The target is a uroporphyrinogen decarboxylase (URO-D) domain-containing protein from Peptostreptococcus. Its binding site combines a hydrophobic patch on helices, edged with lysines, and a more polar region built largely from loops.

Target sequence: MPDKIDYLFCPNKQTPSLYESDTLKNTNKDPYFDVETISRLALEIKEVKKDKFCQLPFCHTLEAESFGSRIESDSYGIRINSPVLSKVEDLIDNISSPMESPRITRVKDSISILKNDDLQVIYELSGPFTILNGLLDSTTVYKGLVKKKQVMAIVLDLLKDHLINFSKDLIDLGVDIISISDSPVDISIVGPEKVKYIYDNFTREFFMELLKIADGKCLIYMCPKMARSLEEVGLIDLKRVNSLMNDYLSLKPAPRYIVTGACISRRNTDIGTRNLMQVESLK

The starting design, a 65-residue minibinder: DADDLLALLDAIFRRFFDDDQHHHYHNAYFRRHYDPFAKLIRDFVDALENDDEGRIGDILRDFRR

This is the structural model for those sequences.
Amino acid sequence: MPDKIDYLFCPNKQTPSLYESDTLKNTNKDPYFDVETISRLALEIKEVKKDKFCQLPFCHTLEAESFGSRIESDSYGIRINSPVLSKVEDLIDNISSPMESPRITRVKDSISILKNDDLQVIYELSGPFTILNGLLDSTTVYKGLVKKKQVMAIVLDLLKDHLINFSKDLIDLGVDIISISDSPVDISIVGPEKVKYIYDNFTREFFMELLKIADGKCLIYMCPKMARSLEEVGLIDLKRVNSLMNDYLSLKPAPRYIVTGACISRRNTDIGTRNLMQVESLK
Amino acid sequence: DADDLLALLDAIFRRFFDDDQHHHYHNAYFRRHYDPFAKLIRDFVDALENDDEGRIGDILRDFRR
């Protein structure tokens, strides 16, 4: 049991920090907006990790920014600057607009560059509560989840549609793996009843629709915190995958079910690693 | 005064989630303190569920330990 838990969490810091990047030391261009710099940073990280995959977009701010979040970047990274809304009800206007921004365009262009060079790409997709934390104060988000479930359900349904549409764009660009995480609503933070609520109002239908549009063209990866949360409340079943991780993540066509394991960005990439799991059901 | 406590919680939560989710950013302070941060938020959520927001000060005191 302890050994299996090890592959469902993010254990280490073997990914290079932005302070140590040769790409960033040798340019004054913004690695979150400049297409060529984004592409080179993604390749550098892949090579340092000895990974098969380039990973984008280095942050969890891209989706939130497209809905109006204020973003701050510097030589230390990119982050949400401050909330832009004060009430949960205010979300409806912001998330009724299309999920578009100049930075989304640049990331999509960077994906195209990487795919034109025959590189494999992972996109790290932000879940709905990660996005909401970029628009509102976190305490207001949690108050909404507890006290305003009717409004929250509408917000979650709209975000589901936007995230599915964005994922379709990523799949059409040739993204090989879409990984989704939403750590603000891990079971250790919000408890089993809220995990069930979010599953019923977002997660189940989102993954069903995502698998349908992926259609073997793109592997769908569930964050270990999400997988552990859903398994703990009995909403999914997990089965060990006996294949080597690097071979399995590269399968063409991709599996038509959800794959999970260690944190995609921090996973052990050693050639002999066999720490993947299949999600067998969405109950 | 209650607003000041909420602003402090929001600042703490934002730094925690930003640090936890960035795989290319290295902040050993927040990584070493993940479990206390998760507990802080869980206690806040529980207080909301029980209509007991008067406990926010106690929750912060327990966190600062």

All structures and outcomes here are computed rather than measured, with each edit judged by how its interface rates in a predicted complex.

At the start, the binder's first two helices lie against target Thr139, Tyr142 and Ile189, while the end of helix 1 reaches target His60 and Ser183. Each round edits the parent, the best design so far, and is compared with it.

What does R42L do in helix 2? Predicted binding is sharply reduced. The binder's Arg42 rests against target Ile189, which might seem a natural partner for leucine, yet the variant cannot be placed reliably on the target. Arginine's reach or charge may matter.

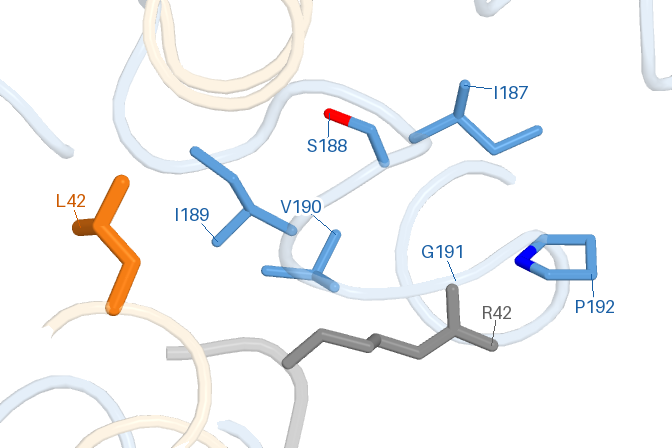
R42L overlaid on the parent's pose, with the old side chain gray, the new one orange and target residues, including Ser188, Ile189 and Val190, blue. Here and below, any dashes link polar atoms that lie close in one sampled model; some don't hold up in repeat predictions, and the text doesn't count them.

How about L48Q, near the end of that helix? It ranks far worse. The binder's Leu48 nestles among target Tyr142, Lys143 and Val146, and with glutamine no dependable complex emerges. A polar amide probably suits this greasy surface poorly.

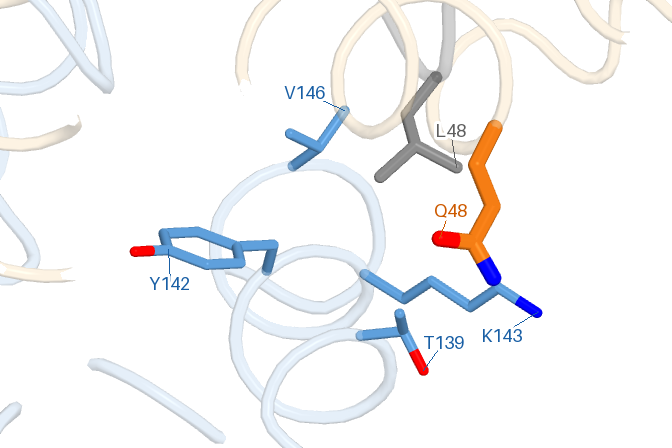
L48Q on the parent's pose, beside target Tyr142, Lys143 and Val146.

What if position 42 turns aromatic, with R42Y? This is expected to be a much weaker binder. Its placement is uncertain, so nothing shows the ring taking over the contact with target Ile189. Both uncharged replacements suggest that arginine offers more than packing, though the contacts do not reveal what.

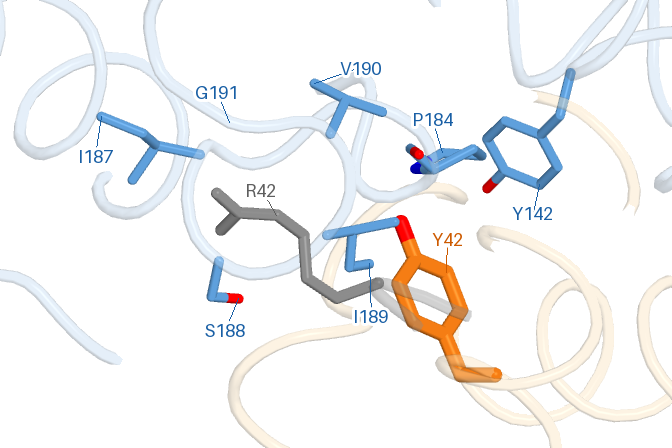
R42Y on the parent's pose, near target Tyr142, Ile189 and Val190.

What comes of combining F44Y/L48F/E49K in helix 2? The set is predicted to be very harmful, leaving no trustworthy binding mode. In the parent, Phe44 and Leu48 pack around target Tyr142, and Glu49 forms a salt bridge with target Lys194. Added bulk or the reversed charge could be responsible, but the effects cannot be separated.

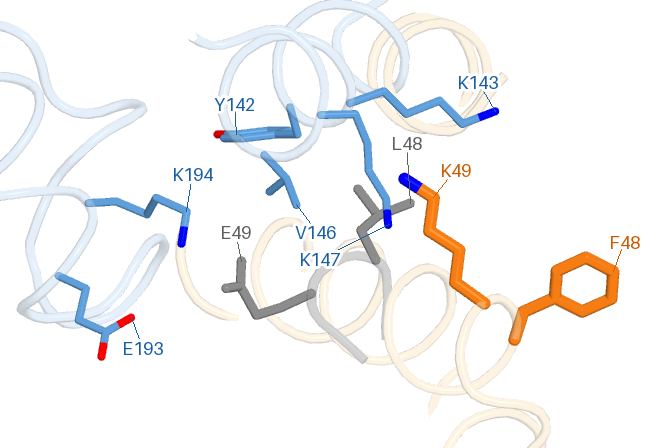
L48F/E49K on the parent's pose, with target Val146, Lys147, Glu193 and Lys194.

Does H23L, in the loop after helix 1, make a difference? It ranks better and becomes the parent. The binder's His23 only grazes target Ser265 and Arg266, and leucine finds no consistent partner at this stage, so the contacts leave the gain unexplained.

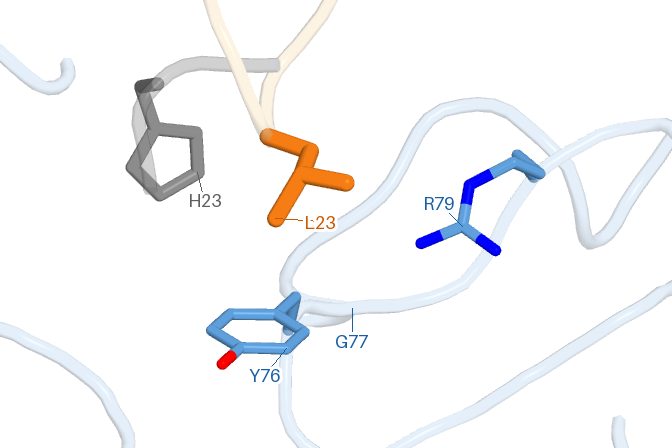
H23L, with the old binder overlaid on the new pose, near target Tyr76, Gly77 and Arg79.

How does R14Q/Y34H/F44I fare, spanning helices 1 and 2? It is a far poorer predicted binder, with no reliable placement. This parent's Arg14 and Tyr34 make only glancing contacts, whereas its Phe44 presses against target Thr139 and Tyr142. Losing that ring is a plausible cause, though any of the three edits could contribute.

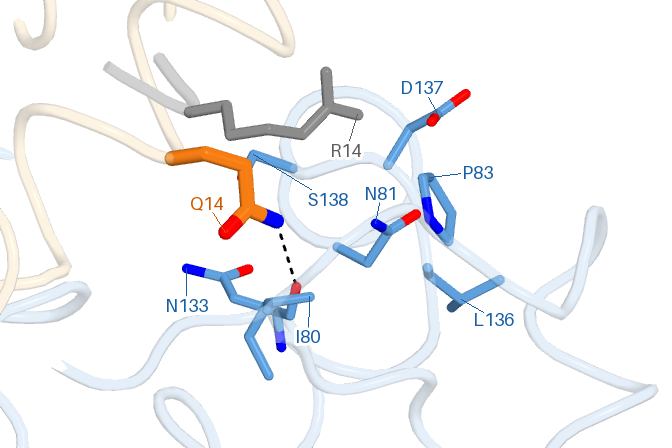
R14Q among target Pro83, Asn133, Leu136 and Asp137.

What happens with F17H in helix 1? Predicted binding is improved, and the edit is kept. The binder's Phe17 lies against target Tyr142 and Pro184. Histidine preserves the proline contact and hydrogen-bonds to the tyrosine, suggesting that a ring with polar atoms suits this spot. Hydrogen bonds seen at the start also return, from binder Arg14 to the backbone of target Leu136 and from binder Gln21 to target Thr130 and Ser183.

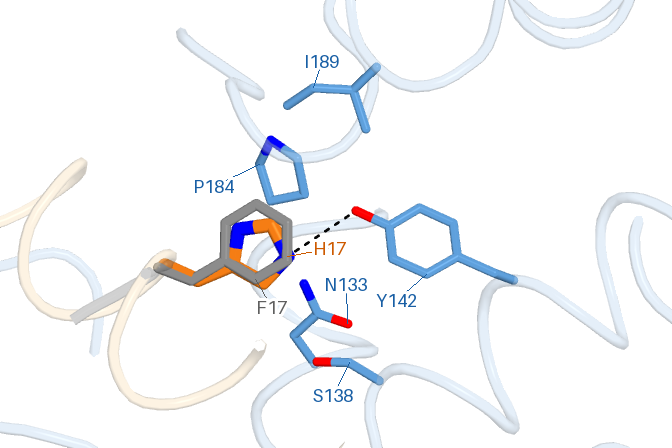
F17H beside target Tyr142, Pro184 and Ile189.

How does R42L behave on this updated parent? Again it ranks far worse. The binder's Arg42 now touches both Ile189 and Val190 of the target, while the leucine variant has no convincing fit. The preference for arginine survives the changes elsewhere.

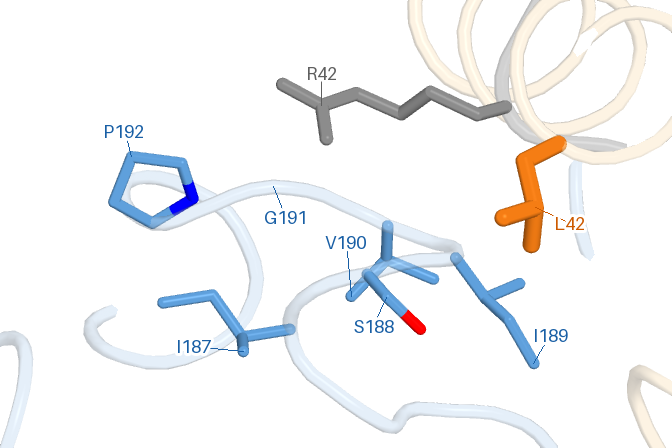
R42L on the parent's pose, next to target Ile189, Val190 and Gly191.

What about adding two acids, L6E/H26D? The result is expected to be a far weaker binder, and its position on the target is unresolved. The binder's Leu6, in helix 1, leans on target Thr139, while its loop residue His26 has no lasting contact. That casts suspicion on L6E without isolating it.

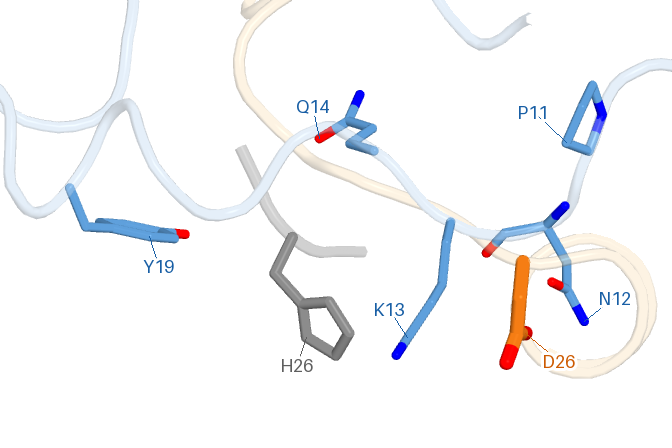
H26D on the parent's pose, near target Asn12, Lys13 and Gln14.

Where does Y25R/V45I lead? It gives a better predicted binder, and both edits carry forward. In binder helix 2, Ile45 keeps valine's contact with target Tyr142 and also reaches target Val190. In the binder's loop, Arg25 brushes target Thr15, where tyrosine had no regular partner. Meanwhile, binder Arg14 trades its hydrogen bonds to the target backbone for a salt bridge with target Asp137. Isoleucine's extra carbon may fill the patch more fully, but the credit belongs to the pair.

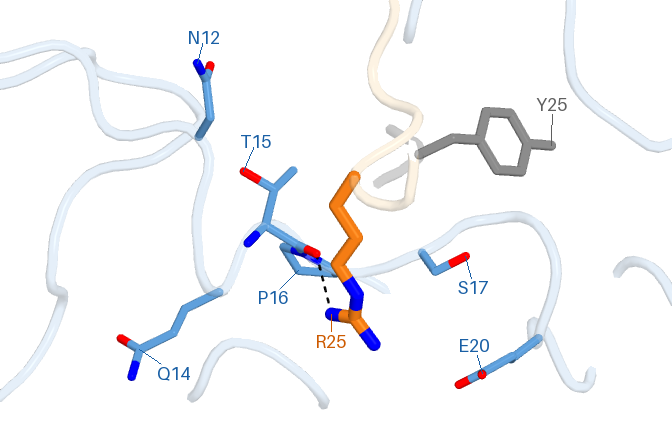
Y25R, with the old binder overlaid on the new pose, near target Gln14, Thr15 and Pro16.

What does Q21Y do at the tip of helix 1? It is predicted to be very harmful. The binder's Gln21 hydrogen-bonds to target Thr130 and Ser183. Tyrosine gives up those bonds, instead bonding to the backbone of target Phe58 and Cys59 while staying against target His60. The salt bridge from binder Arg14 disappears too. The new contacts apparently cannot replace those of a compact, well-placed amide.

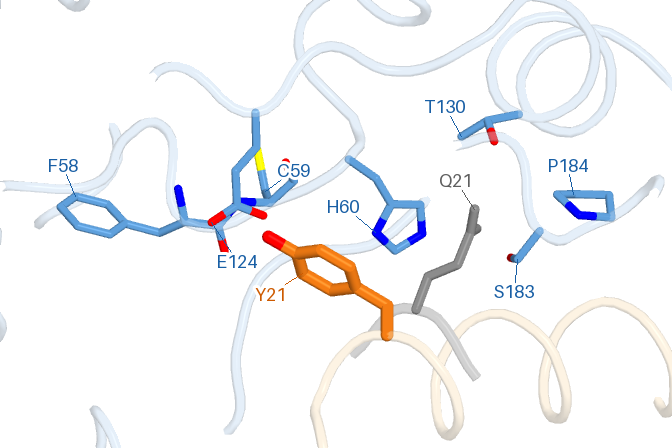
Q21Y among target Phe58, Cys59, His60, Thr130 and Ser183.

And L6E on its own? Predicted binding is greatly reduced. Glutamate gains a salt bridge with target Lys143 but loses leucine's packing against target Thr139. An ion pair competing with water is probably poor compensation for that snug contact, which could also account for the L6E/H26D result.

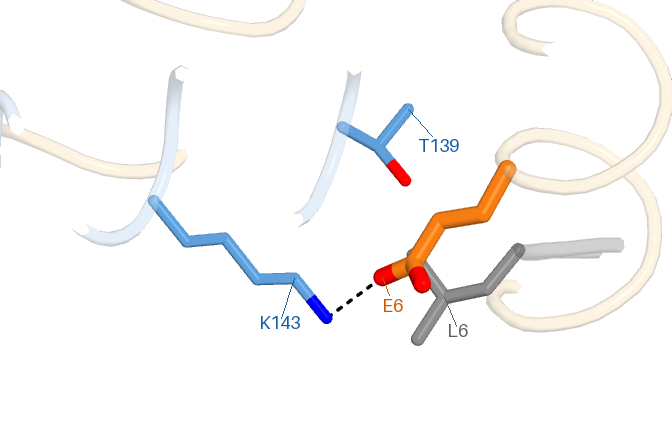
L6E beside target Thr139 and Lys143.

How does the combination D18E/Q21Y/H26D compare? It ranks much worse. Binder position 18 still just skims target Arg79, position 26 remains without a stable partner, and Tyr21 again lacks glutamine's bonds to target Thr130 and Ser183. The binder shifts, and its Asp10 and His22 lose hydrogen bonds to target Thr139 and Arg266, respectively. Given its effect alone, Q21Y is the likeliest cause.

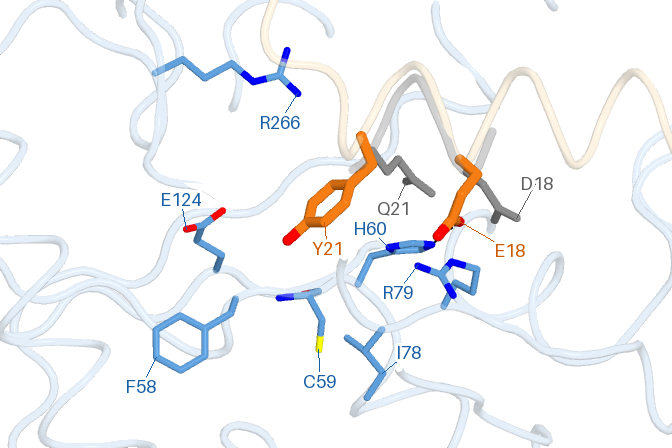
D18E/Q21Y with target Cys59, His60 and Arg79.

What is the effect of Q21Y/I45M/L48V? This is a much poorer predicted binder, with no credible docked arrangement. Besides replacing Gln21, it alters the binder's Ile45, which meets target Tyr142 and Val190, and shortens its Leu48, which meets target Lys143 and Val146. Q21Y could explain the drop by itself, so little can be concluded about the other two.

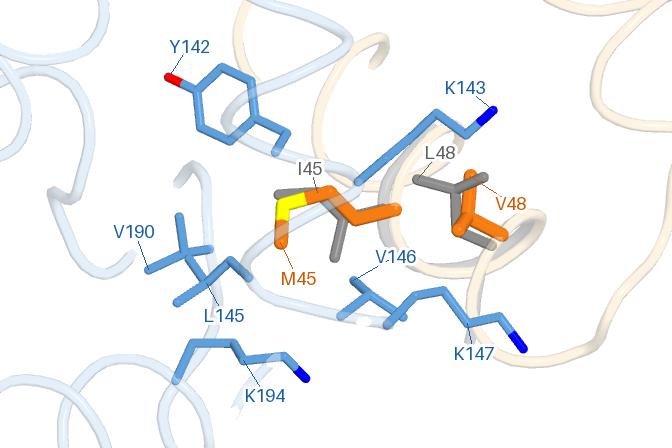
I45M/L48V near target Tyr142, Lys143, Val146 and Val190.

What follows from D10N/H26D/P36A? Predicted binding is improved, and all three edits join the parent. In helix 1, the binder's Asp10 hydrogen-bonds to target Thr139 but sits close to another negative charge, target Asp137. Neutral asparagine keeps the Thr139 bonds and adds others to Asp137 and the backbone of target Ser138, although binder Arg14 loses its salt bridge. The binder's Asp26 lightly touches target Asn12, and its position 36 makes no sustained contact either way. Relief of repulsion is an attractive explanation, but replacing proline may also steady helix 2.

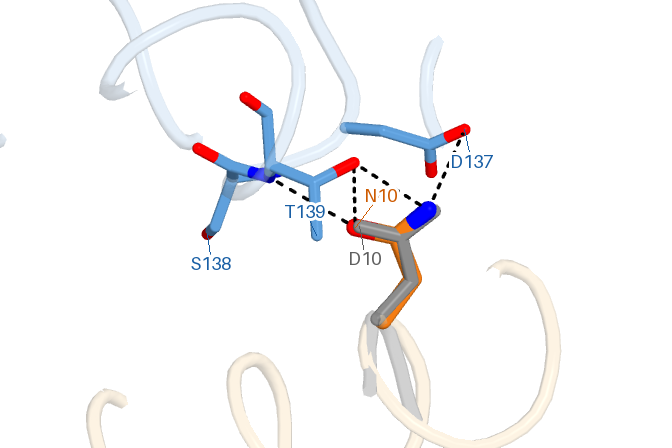
D10N beside target Asp137, Ser138 and Thr139.

How does Q21F/H22F/Y34S turn out? It is expected to be a far weaker binder. All three parent residues make hydrogen bonds: Gln21 to target Thr130 and Ser183, His22 to target Tyr76 and Arg266, and Tyr34 to target Lys225. The variant sits differently, with its Phe21 against target Phe58 and Glu124, its Phe22 against the target's Ile45, and its Ser34 unengaged. Binder Asp20 also loses its links to target Ser183 and Lys225. Hydrophobic packing seems a poor substitute for this polar network.

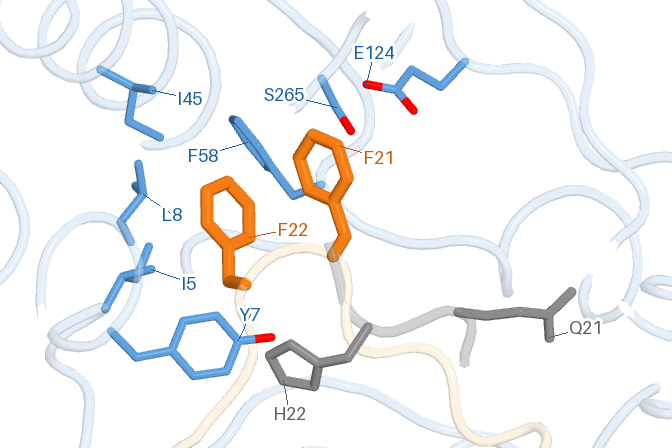
Q21F/H22F, with the old binder overlaid on the new pose, near target Ile45, Phe58 and Glu124.

The best design overall carries D10N/F17H/H23L/Y25R/H26D/P36A/V45I. It ranks far better than the start, and its interface is predicted with confidence.

Its sequence: DADDLLALLNAIFRRFHDDDQHLHRDNAYFRRHYDAFAKLIRDFIDALENDDEGRIGDILRDFRR

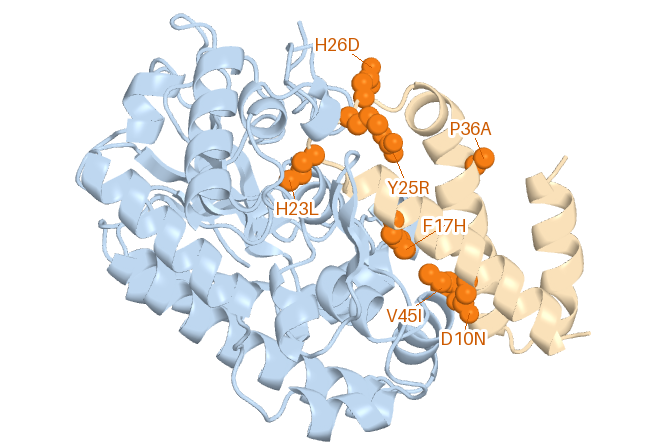
The whole final complex, with the target pale blue, the binder pale orange and side chains that differ from the start as orange spheres.

The predictions favor a binder that covers the target's Thr139, Tyr142, Val146 and Val190 with hydrophobic side chains, here Leu6, Phe13, Ile41, Phe44, Ile45 and Leu48. Beside that patch, they favor precise polar partners: binder His17 for target Tyr142, binder Gln21 for target Thr130 and Ser183, and probably a neutral amide at binder position 10 next to target Asp137. Binder acids such as Asp20 and Glu49 pair with the target's lysines, though neither is tested alone.

The edits to avoid, on these predictions, are an acid at binder position 6, glutamine at 48, a bulky aromatic ring at 21, and leucine or tyrosine in place of Arg42.